# Mutating a nanobody against an SDR family oxidoreductase

Our target is an SDR family NAD(P)-dependent oxidoreductase from Rhodobacterales.

Here is its sequence: MRRFSDKTYWLVGASEGLGRALAQKMAHAGANLIISARNEERLEELAKEIDGDVSVVPMDVGDNDSVIAAAKDVGEIDGMVYLPALYWPLSAREWDSDKVLAMADVNYIGAIRVIGEILPAMVERDAGHIVLTGSLSVYRGLPGAIGYVPVKTALVSLGESMHCDLINTGVDIQVANPGYIKTRLTDKNDFKMPSLMTPEDAAERMMTHMRSDRFKKDFPFLLGLFFRSTTFFPNWLYYRIFGTKA

And here is our starting nanobody, numbered sequentially along the chain: QVQLQESGGGLVQPGSSLRLSCAASGFKGNDLFMHWVRQAPGKGPEWVSIITYQSATINYATSVKGRFSISRDNPSKTLYLQMNSLRPEDSAVYYCARTRRLLTGPEALKNIDYRGQGTQVTVSS

The two are predicted to dock like this:
């Protein structure tokens, strides 16, 4: 079981939602935090709220030079949690290239930029912890999700390949696949979201996973089981259920 | 307990060099943003320099740029200020300090969360 007390964690995407809630819970558990996001004011507000050791390093994961500079300022860390999640519900019938590209850049390419700056040193010292935030939506394509589901699926696949490469090293990789969390992101949805979690509940489930030796965790459990089961549906059934009507 | 202990001050002649040290202890995390500040008798505090944890970002006040050099040794948790070509107007009590974010100048002074007791530097002609 992993402990956070006196460990230094870099939380990327920490200014709101799940990231903000996770920062507060990890600091309460005794972690020393470095928090990063684009919005410096939100980061400073969060830092004032945290009773613990917190440093603020603003960073834009969409900007390679920003990531390089931030990673140098961050220094040696025990772990990193990748939390940015840019989201718009978009149908292929209403394609918006700017939003699709933005989701790919922030949710997937941004993680690669950050990992590239920290993983070589972790491998060299044979110690580190990287946590990627996926989604329950990664198991099979969903309507209205052309920008989000593909890139979260790519991120989870990256985590799986990293796990293959790192499994017999001191560097741990984990993937967390949360369901629906009440945030500004999910406020954009116009459908009923089953088993909607508060950011605080999701952060607690995230921490329970991070303490464990498990590679991947889907939560909440029953919703995770449902999404996984869709991989066994024959195509005709799946698209009858999830296909968009005329 | 967080403690910052400055040393290396003294009385020197103009044009001389002096190296200040600051020993840090009691921080739980990395000291990402460390500063030197100074205060001359009867004057307000003045920000001198900042260094980040891996020395990736270093900045100086215009009054000392080109003459002072900040450095750090992370294994020993020690911050340094090499002061060259000292002038009488550099006479002050020098403090090491920390902020929680990358700041310079007056903004850094407003956001210091820990400061040492200081070491006196006197440049006398």
């Amino acid at each position: 079981m992993r402990r956070f007390s006196d460990k230094t964690y870099w939380l990327v995407g920490a200014s709101e939602g799940l990231g903000r809630a996770l920062a507060q819970k990890m600091a309460h558990a005794g972690a020393n935090l470095i928090i990063s996001a684009r919005n410096e004011e939100r980061l400073e507000e969060l830092a004032k709220e945290i009773d613990g050791d917190v440093s603020v390093v603003p960073m834009d994961v969409g900007d390679n030079d920003s990531v390089i500079a931030a990673a140098k300022d961050v220094g040696e860390i025990d772990g990193m949690v990748y939390l940015p999640a840019l989201y718009w519900p978009l149908s292929a019938r209403e394609w918006d290239s700017d939003k699709v590209l933005a989701m790919a850049d922030v949710n997937y390419i941004g993680a690669i930029r950050v990992i590239g700056e920290i993983l070589p040193a972790m491998v060299e010292r044979d110690a580190g912890h990287i946590v990627l935030t996926g989604s329950l939506s990664v198991y099979r394509g969903l309507p209205g999700a052309i920008g989000y589901v593909p890139v979260k699926t790519a991120l989870v696949s990256l985590g799986e390949s990293m796990h293959c490469d790192l499994i017999n090293t001191g560097v741990d990789i984990q993937v967390a696949n949360p369901g629906y969390i009440k945030t500004r992101l999910t406020d954009k949805n116009d459908f009923k979201m089953p088993s909607l979690m508060t950011p605080e509940d999701a952060a607690e489930r995230m921490m329970t996973h991070m303490r464990s030796d498990r590679f991947k965790k889907d939560f909440p459990f029953l919703l995770g089981l449902f999404f996984r089961s869709t991989t066994f549906f024959p195509n005709w059934l799946y698209y009858r259920i999830f296909g968009t009507k005329a | 307990q967080v403690q910052l202990q400055e040393s290396g001050g003294g009385l020197v002649q103009p044009g001389s060099s002096l190296r200040l040290s600051c020993a840090a202890s009691g921080f739980k995390g990395n000291d990402l943003f460390m500063h030197w500040v100074r205060q001359a008798p009867g004057k307000g505090p003045e920000w001198v320099s900042i260094i980040t944890y891996q020395s990736a970002t270093i900045n100086y006040a215009t009054s000392v740029k080109g003459r002072f050099s900040i450095s750090r040794d992370n294994p020993s948790k020690t911050l340094y200020l090499q002061m060259n070509s000292l002038r009488p107007e550099d006479s002050a009590v020098y403090y090491c300090a920390r902020t929680r974010r990358l700041l310079t100048g007056p903004e850094a002074l407003k956001n210091i969360d820990y400061r040492g007791q200081g070491t006196q530097v006197t440049v006398s002609s």

Every structure and outcome here is a computed prediction, with no affinity measurement behind it.

## 1. p.Thr99Ser

We begin with p.Thr99Ser, which appears detrimental to predicted binding. The binder's Thr99, in CDR3, has no stable target contact, yet with serine the nanobody cannot be placed reliably. Perhaps threonine's branched side chain helps shape the loop. We keep the starting design.

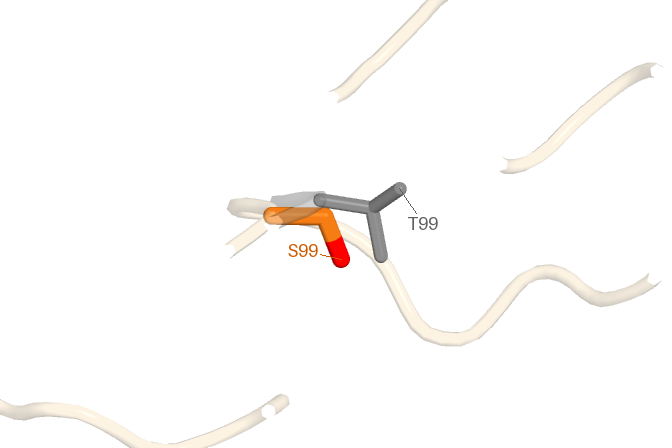
Here is p.Thr99Ser, old side chain gray and new orange; target residues, blue in these close-ups, are too distant to appear. In every panel, a dashed line is a polar contact in that particular model; the text goes by what most predictions agree on, which may be fewer bonds.

## 2. p.Tyr53Asn

For p.Tyr53Asn, the predicted call is worse. In CDR2, the binder's Tyr53 rests against target Gly75, and with asparagine the whole placement becomes uncertain. In this sequence, the ring may provide needed support, so tyrosine stays.

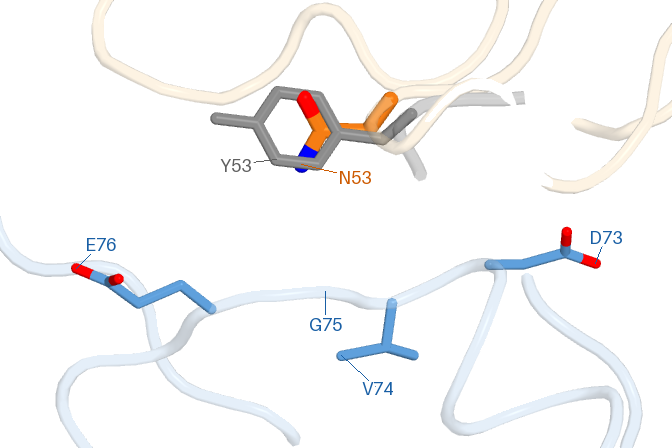
We see p.Tyr53Asn beside target Asp73, Val74, Gly75 and Glu76.

## 3. p.Asp31Leu + p.Gln54Ser

After p.Asp31Leu + p.Gln54Ser, the binder is predicted to bind far tighter. In CDR2, Gln54 lies against target Gly75, whereas serine meets target Lys72 and hydrogen-bonds to Asp73. A short hydroxyl plausibly suits that carboxylate. Binder position 31, in CDR1, has no lasting contact either way.

Elsewhere, binder Lys28 settles against target Asp6, and binder Arg100 gains a hydrogen bond to the target's Ala47 backbone. We cannot credit either mutation alone, and both go forward in the best design so far.

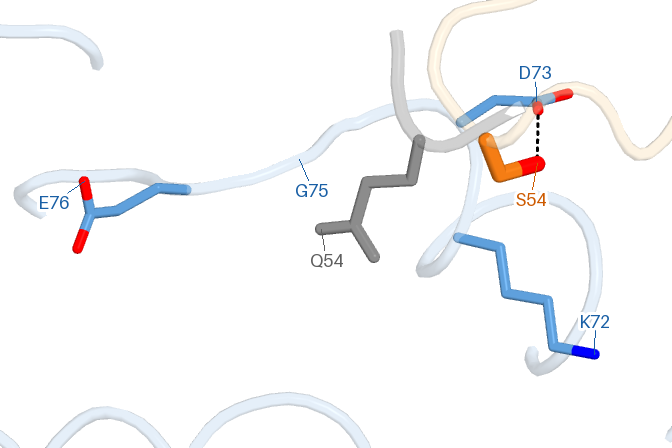
This is p.Gln54Ser with target Lys72, Asp73, Gly75 and Glu76.

## 4. p.Asn30Arg + p.Pro106Glu

The p.Asn30Arg + p.Pro106Glu variant is expected to lose a great deal of affinity. In CDR1, arginine keeps Asn30's hydrogen bonds to the target backbone at Val74 and Glu76, and also leans on Glu76. Position 106, in CDR3, stays without a steady partner.

Binder Thr57 and Arg100 gain hydrogen bonds, but Lys28 loses its salt bridge and packing with target Asp6, and binder Tyr53 leaves target Gly75. The long arginine may be shifting the loops. We discard the pair.

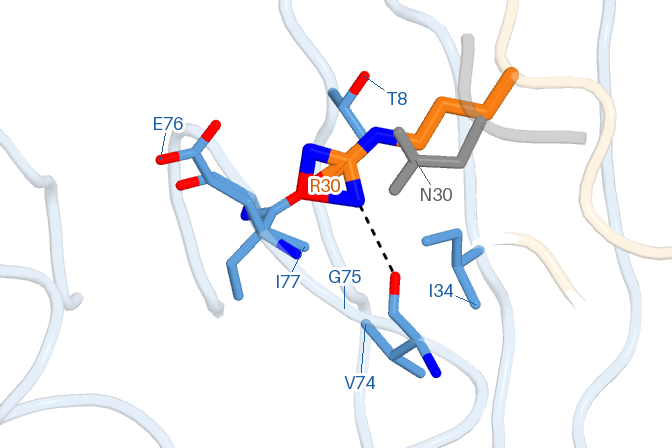
Here p.Asn30Arg sits among target residues including Val74, Gly75 and Glu76.

## 5. p.Arg98Tyr + p.Arg101Glu

The pair p.Arg98Tyr + p.Arg101Glu appears highly detrimental to modelled binding. These CDR3 arginines form salt bridges, Arg98 with target Asp53 and Arg101 with target Glu40 and Glu44. The variant yields no credible complex, probably because it removes one positive charge and reverses another beside acidic residues. Both arginines stay.

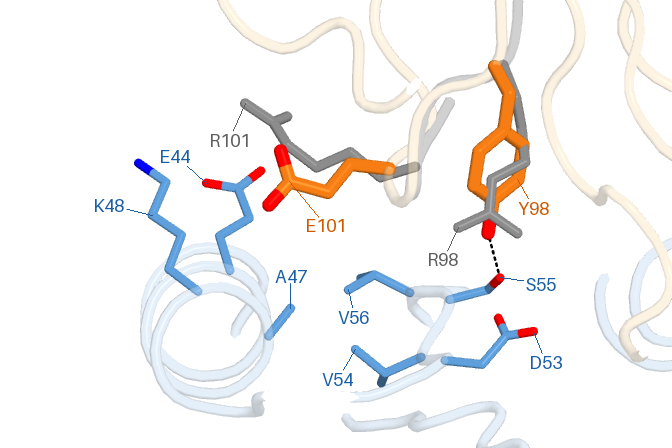
We see p.Arg98Tyr + p.Arg101Glu near target Glu44, Asp53 and Val56.

## 6. p.Thr99Ser

For p.Thr99Ser, now on the best design so far, the computed call is worse. Neither side chain engages the target steadily, so contacts don't explain the loss. We keep threonine.

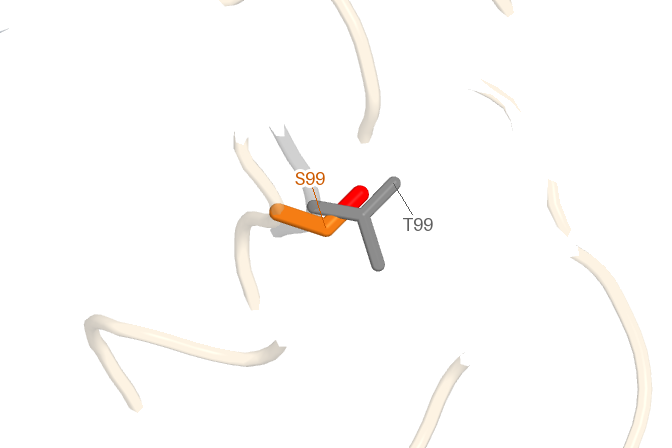
This is p.Thr99Ser, with no target residue near enough to draw.

## 7. p.Leu32His + p.Arg98Trp

After p.Leu32His + p.Arg98Trp, the binder is predicted to bind far more loosely. Leu32, in CDR1, nestles against target Ile34, Ser55 and Val74, while binder Arg98 pairs with target Asp53. The variant has no dependable placement. Polar histidine may suit that largely greasy patch poorly, and tryptophan cannot make a salt bridge, but we can't separate their effects. Neither is kept.

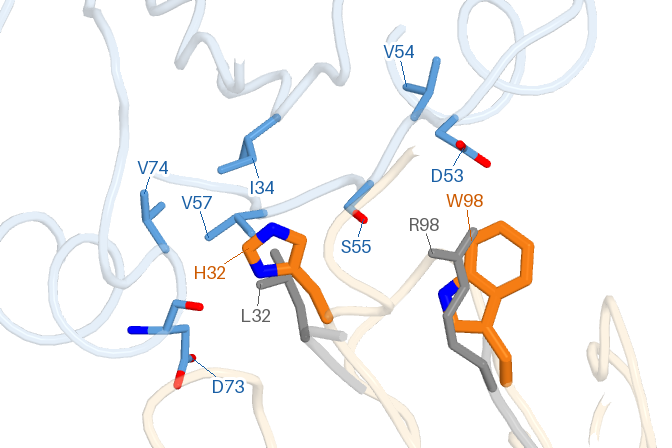
Here is p.Leu32His + p.Arg98Trp, with target residues including Ile34, Asp53 and Val74.

## 8. p.Gly29Phe

The p.Gly29Phe variant is expected to lose affinity sharply. In CDR1, Gly29 just grazes target Thr8, Asn32 and Asp53. With phenylalanine, no convincing arrangement emerges, which suggests too little room for a ring. Glycine stays.

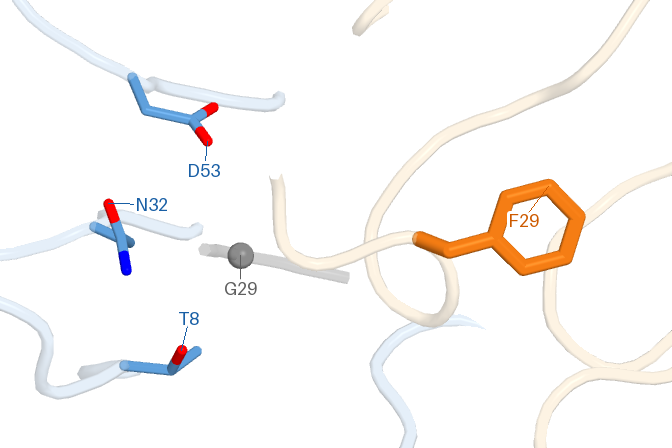
We see p.Gly29Phe laid onto the earlier design's pose, by target Thr8, Asn32 and Asp53.

## 9. p.Ala56Ser

The mutation p.Ala56Ser appears inconsequential for predicted binding. In CDR2, Ala56 has no regular partner, while serine hydrogen-bonds to target Asp73. Why no gain? Binder Thr52 and Ser54 already serve that aspartate, so another hydroxyl may only repay the cost of shedding water. We retain alanine.

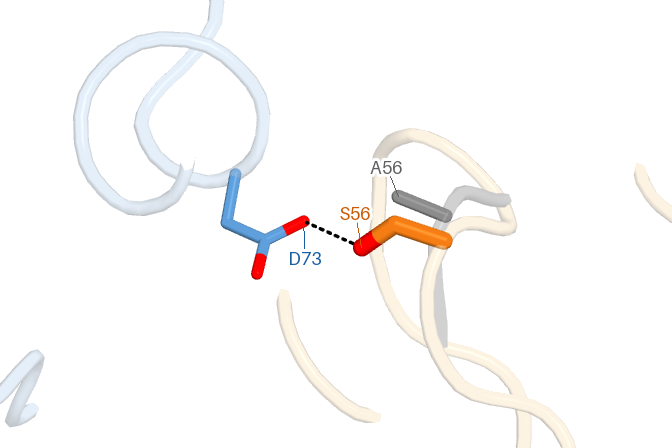
This is p.Ala56Ser beside target Asp73.

## 10. p.Tyr53His + p.Arg101Asn

For p.Tyr53His + p.Arg101Asn, the predicted call is far worse. Binder Tyr53 lies against target Asp73 and Gly75, whereas histidine only skims that stretch. At binder position 101, asparagine still touches target Val56, but trades the salt bridges with target Glu40 and Glu44 for a hydrogen bond to Glu44. Lost packing and lost charge could both matter, and we drop the pair.

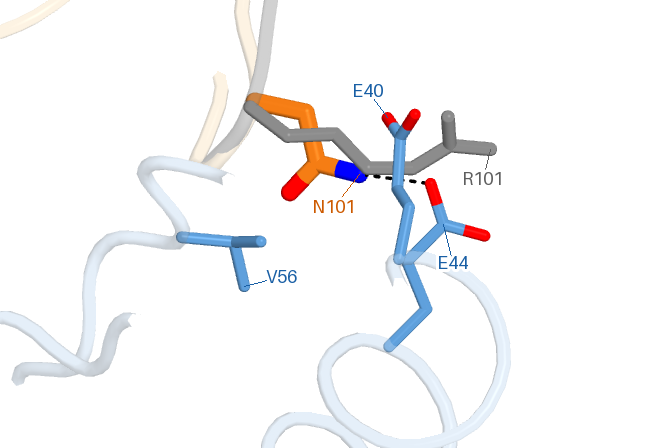
Here p.Arg101Asn appears with target Glu40, Glu44 and Val56.

## 11. p.Gly29Ser + p.Thr52Asn

After p.Gly29Ser + p.Thr52Asn, the binder is predicted to bind about as before. Its Ser29 turns glycine's glancing contacts into packing against target Asn32 and a hydrogen bond to target Asp53, so a small side chain seems to fit. In CDR2, Asn52 keeps threonine's hydrogen bond to target Asp73 but loses the packing. These effects may cancel, or both may be negligible. Neither mutation goes forward.

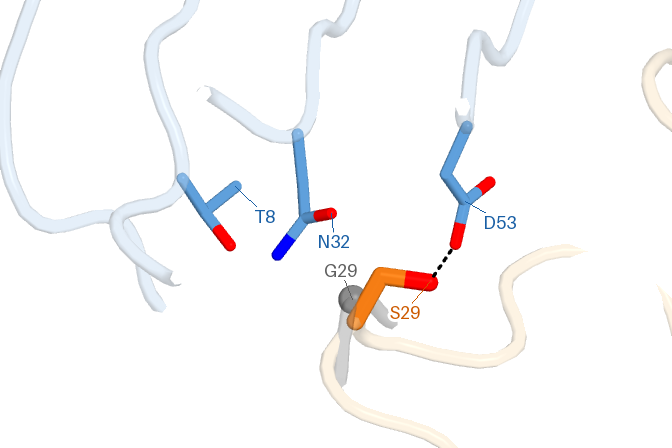
We see p.Gly29Ser with target Thr8, Asn32 and Asp53.

## 12. p.Tyr53Asn

The p.Tyr53Asn variant is expected to gain affinity over the best design so far. Asparagine gives up the ring's contact with target Gly75, stays against Asp73, and hydrogen-bonds to the target backbone at Asp73 and Val74. Meanwhile, binder Asn30 exchanges its bond to the target's Glu76 backbone for bonds to target Asp53 and the Leu33 backbone, and binder Lys28 loses its packing against target Asp6.

Remember that this same mutation hurts in variant 2. The difference is that the binder now carries Leu31 and Ser54, and perhaps the smaller neighbour at 54 lets the amide reach the backbone. We carry Asn53 forward.

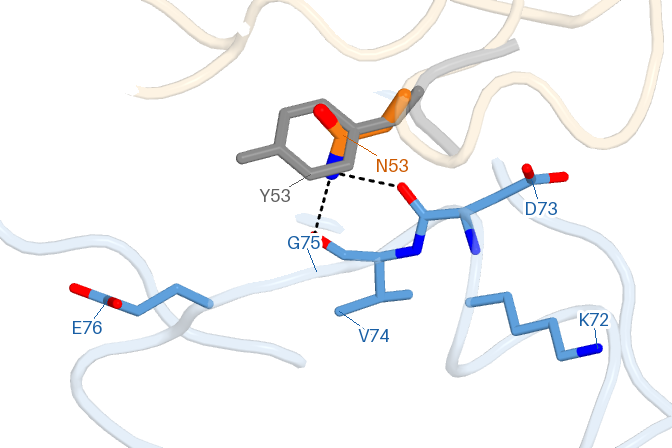
This is p.Tyr53Asn along target Lys72 through Glu76.

## 13. p.Pro106Glu

On its own, p.Pro106Glu appears to make no real difference to computed binding. Neither residue holds a target contact, and we keep proline. This points toward p.Asn30Arg as the problem in variant 4, although the background has since changed.

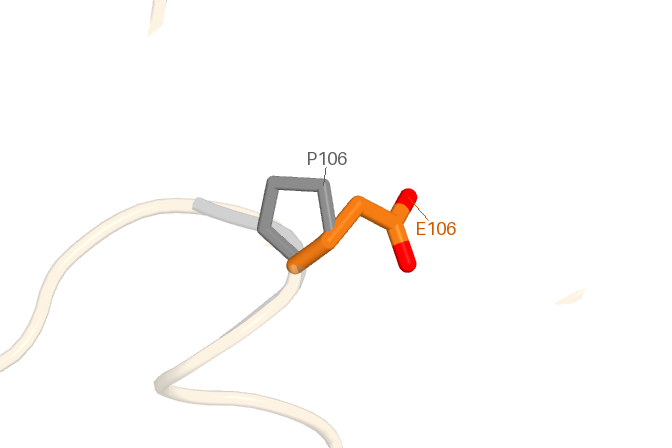
Here is p.Pro106Glu, with no target residue within drawing range.

## 14. p.Thr99Ser

For p.Thr99Ser, now alongside Asn53, the predicted call is far worse. Position 99 still has no steady contact either way. Binder Arg101 gains packing against target Glu40, but binder Asn30 loses its bond to the target's Leu33 backbone, and binder Leu32 leaves target Asp73. That fits an indirect role in positioning the loops, and threonine stays.

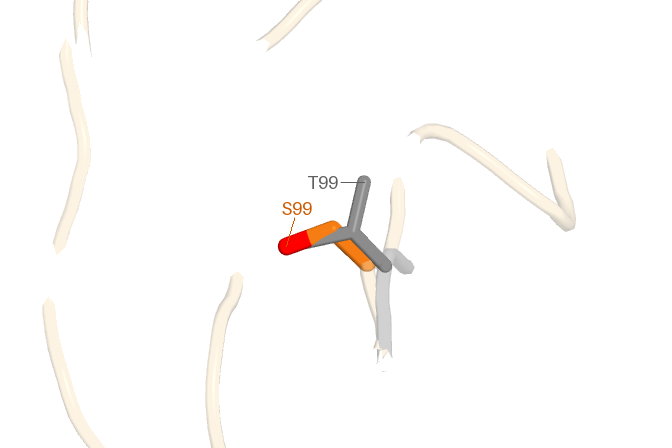
We see p.Thr99Ser, too far from the target for any of its residues to appear.

## 15. p.Ala56Ser + p.Thr99Ser

After p.Ala56Ser + p.Thr99Ser, we expect much looser binding. Binder Ser56 again adds a hydrogen bond to target Asp73, while position 99 remains unengaged. The single mutations suggest that Ser99 does the damage and the added bond cannot compensate. We keep neither.

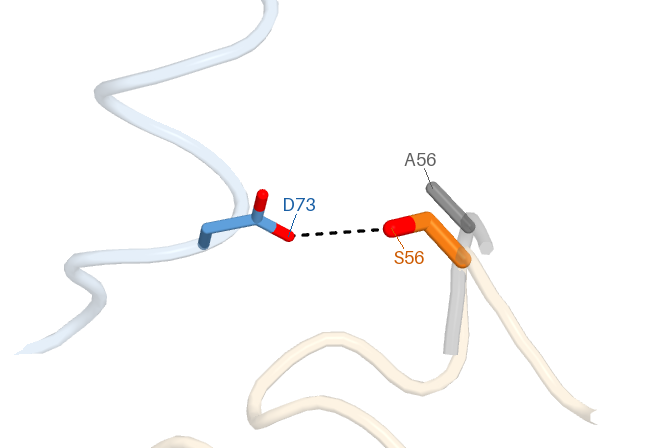
Here p.Ala56Ser is drawn with target Asp73.

## 16. p.Asn30Tyr

The p.Asn30Tyr variant is predicted to suffer a large loss of affinity. Binder Asn30 hydrogen-bonds to target Asp53, Ser55 and the Leu33 backbone. With tyrosine, the complex cannot be modelled with confidence. A bulky ring probably cannot reproduce the compact amide's network, so asparagine stays.

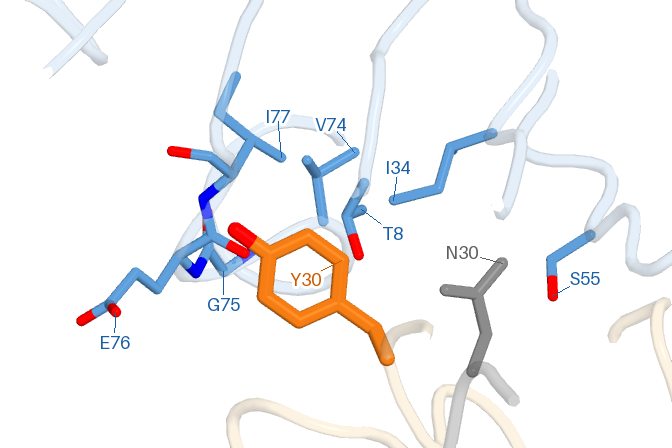
This is p.Asn30Tyr laid onto the earlier design's pose, near target Ile34, Ser55 and Val74.

## 17. p.Asn53Tyr + p.Ser54Ala

The pair p.Asn53Tyr + p.Ser54Ala appears strongly detrimental to predicted binding. Tyrosine returns to target Gly75, giving up the bonds to the Asp73 and Val74 backbone. Alanine lacks serine's hydroxyl for target Asp73 and only brushes Lys72, which binder Ala56 now contacts. Binder Asn30 also swaps its bonds to target Leu33 and Asp53 for the Glu76 backbone. Losing this polar network plausibly explains the drop, and we reject the pair.

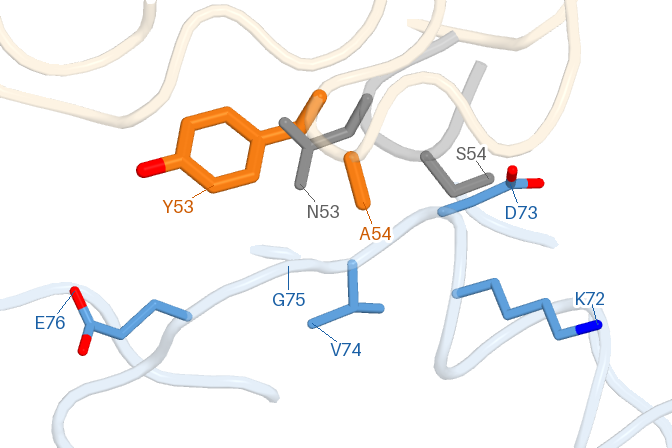
We see p.Asn53Tyr + p.Ser54Ala along target Lys72 through Glu76.

## What this target wants

Our overall best is variant 12, carrying p.Asp31Leu + p.Tyr53Asn + p.Gln54Ser. It has a confidently modelled interface and is predicted to bind far better than the start.

Here is its sequence: QVQLQESGGGLVQPGSSLRLSCAASGFKGNLLFMHWVRQAPGKGPEWVSIITNSSATINYATSVKGRFSISRDNPSKTLYLQMNSLRPEDSAVYYCARTRRLLTGPEALKNIDYRGQGTQVTVSS

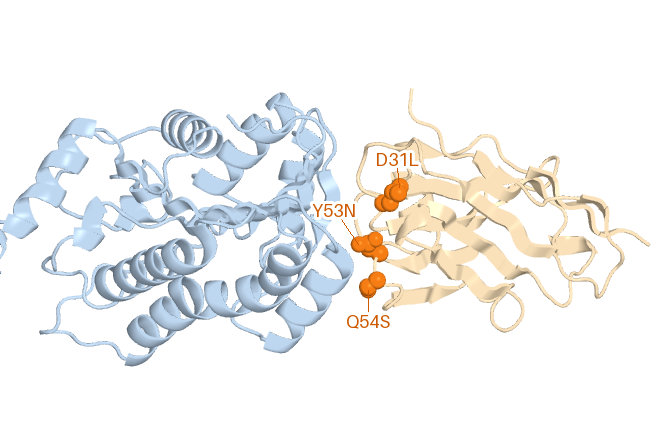
The whole final complex shows the target in pale blue and the binder in pale orange, with mutated side chains as orange spheres.

So what do the predictions favor? First, positive charge facing the target's acids: binder Lys28 at target Asp6, Arg98 at target Asp53, and Arg101 at target Glu40 and Glu44. Binder Arg100 adds hydrogen bonds to the target backbone at Ala47, Gly52 and Val56.

Second, they favor compact polar side chains. The binder's Thr52, Asn53 and Ser54 gather around target Asp73, with Asn53 helping only in the background carrying Leu31 and Ser54. Binder Asn30 links target Leu33, Asp53 and Ser55. Beside it, the binder's hydrophobic Leu32 and Phe33 cover target Ile34 and Val57.

Finally, the predictions argue against bulky residues at binder positions 29 and 30, against giving up the CDR3 salt bridges, and against serine in place of Thr99, even though that threonine has no steady contact with the target.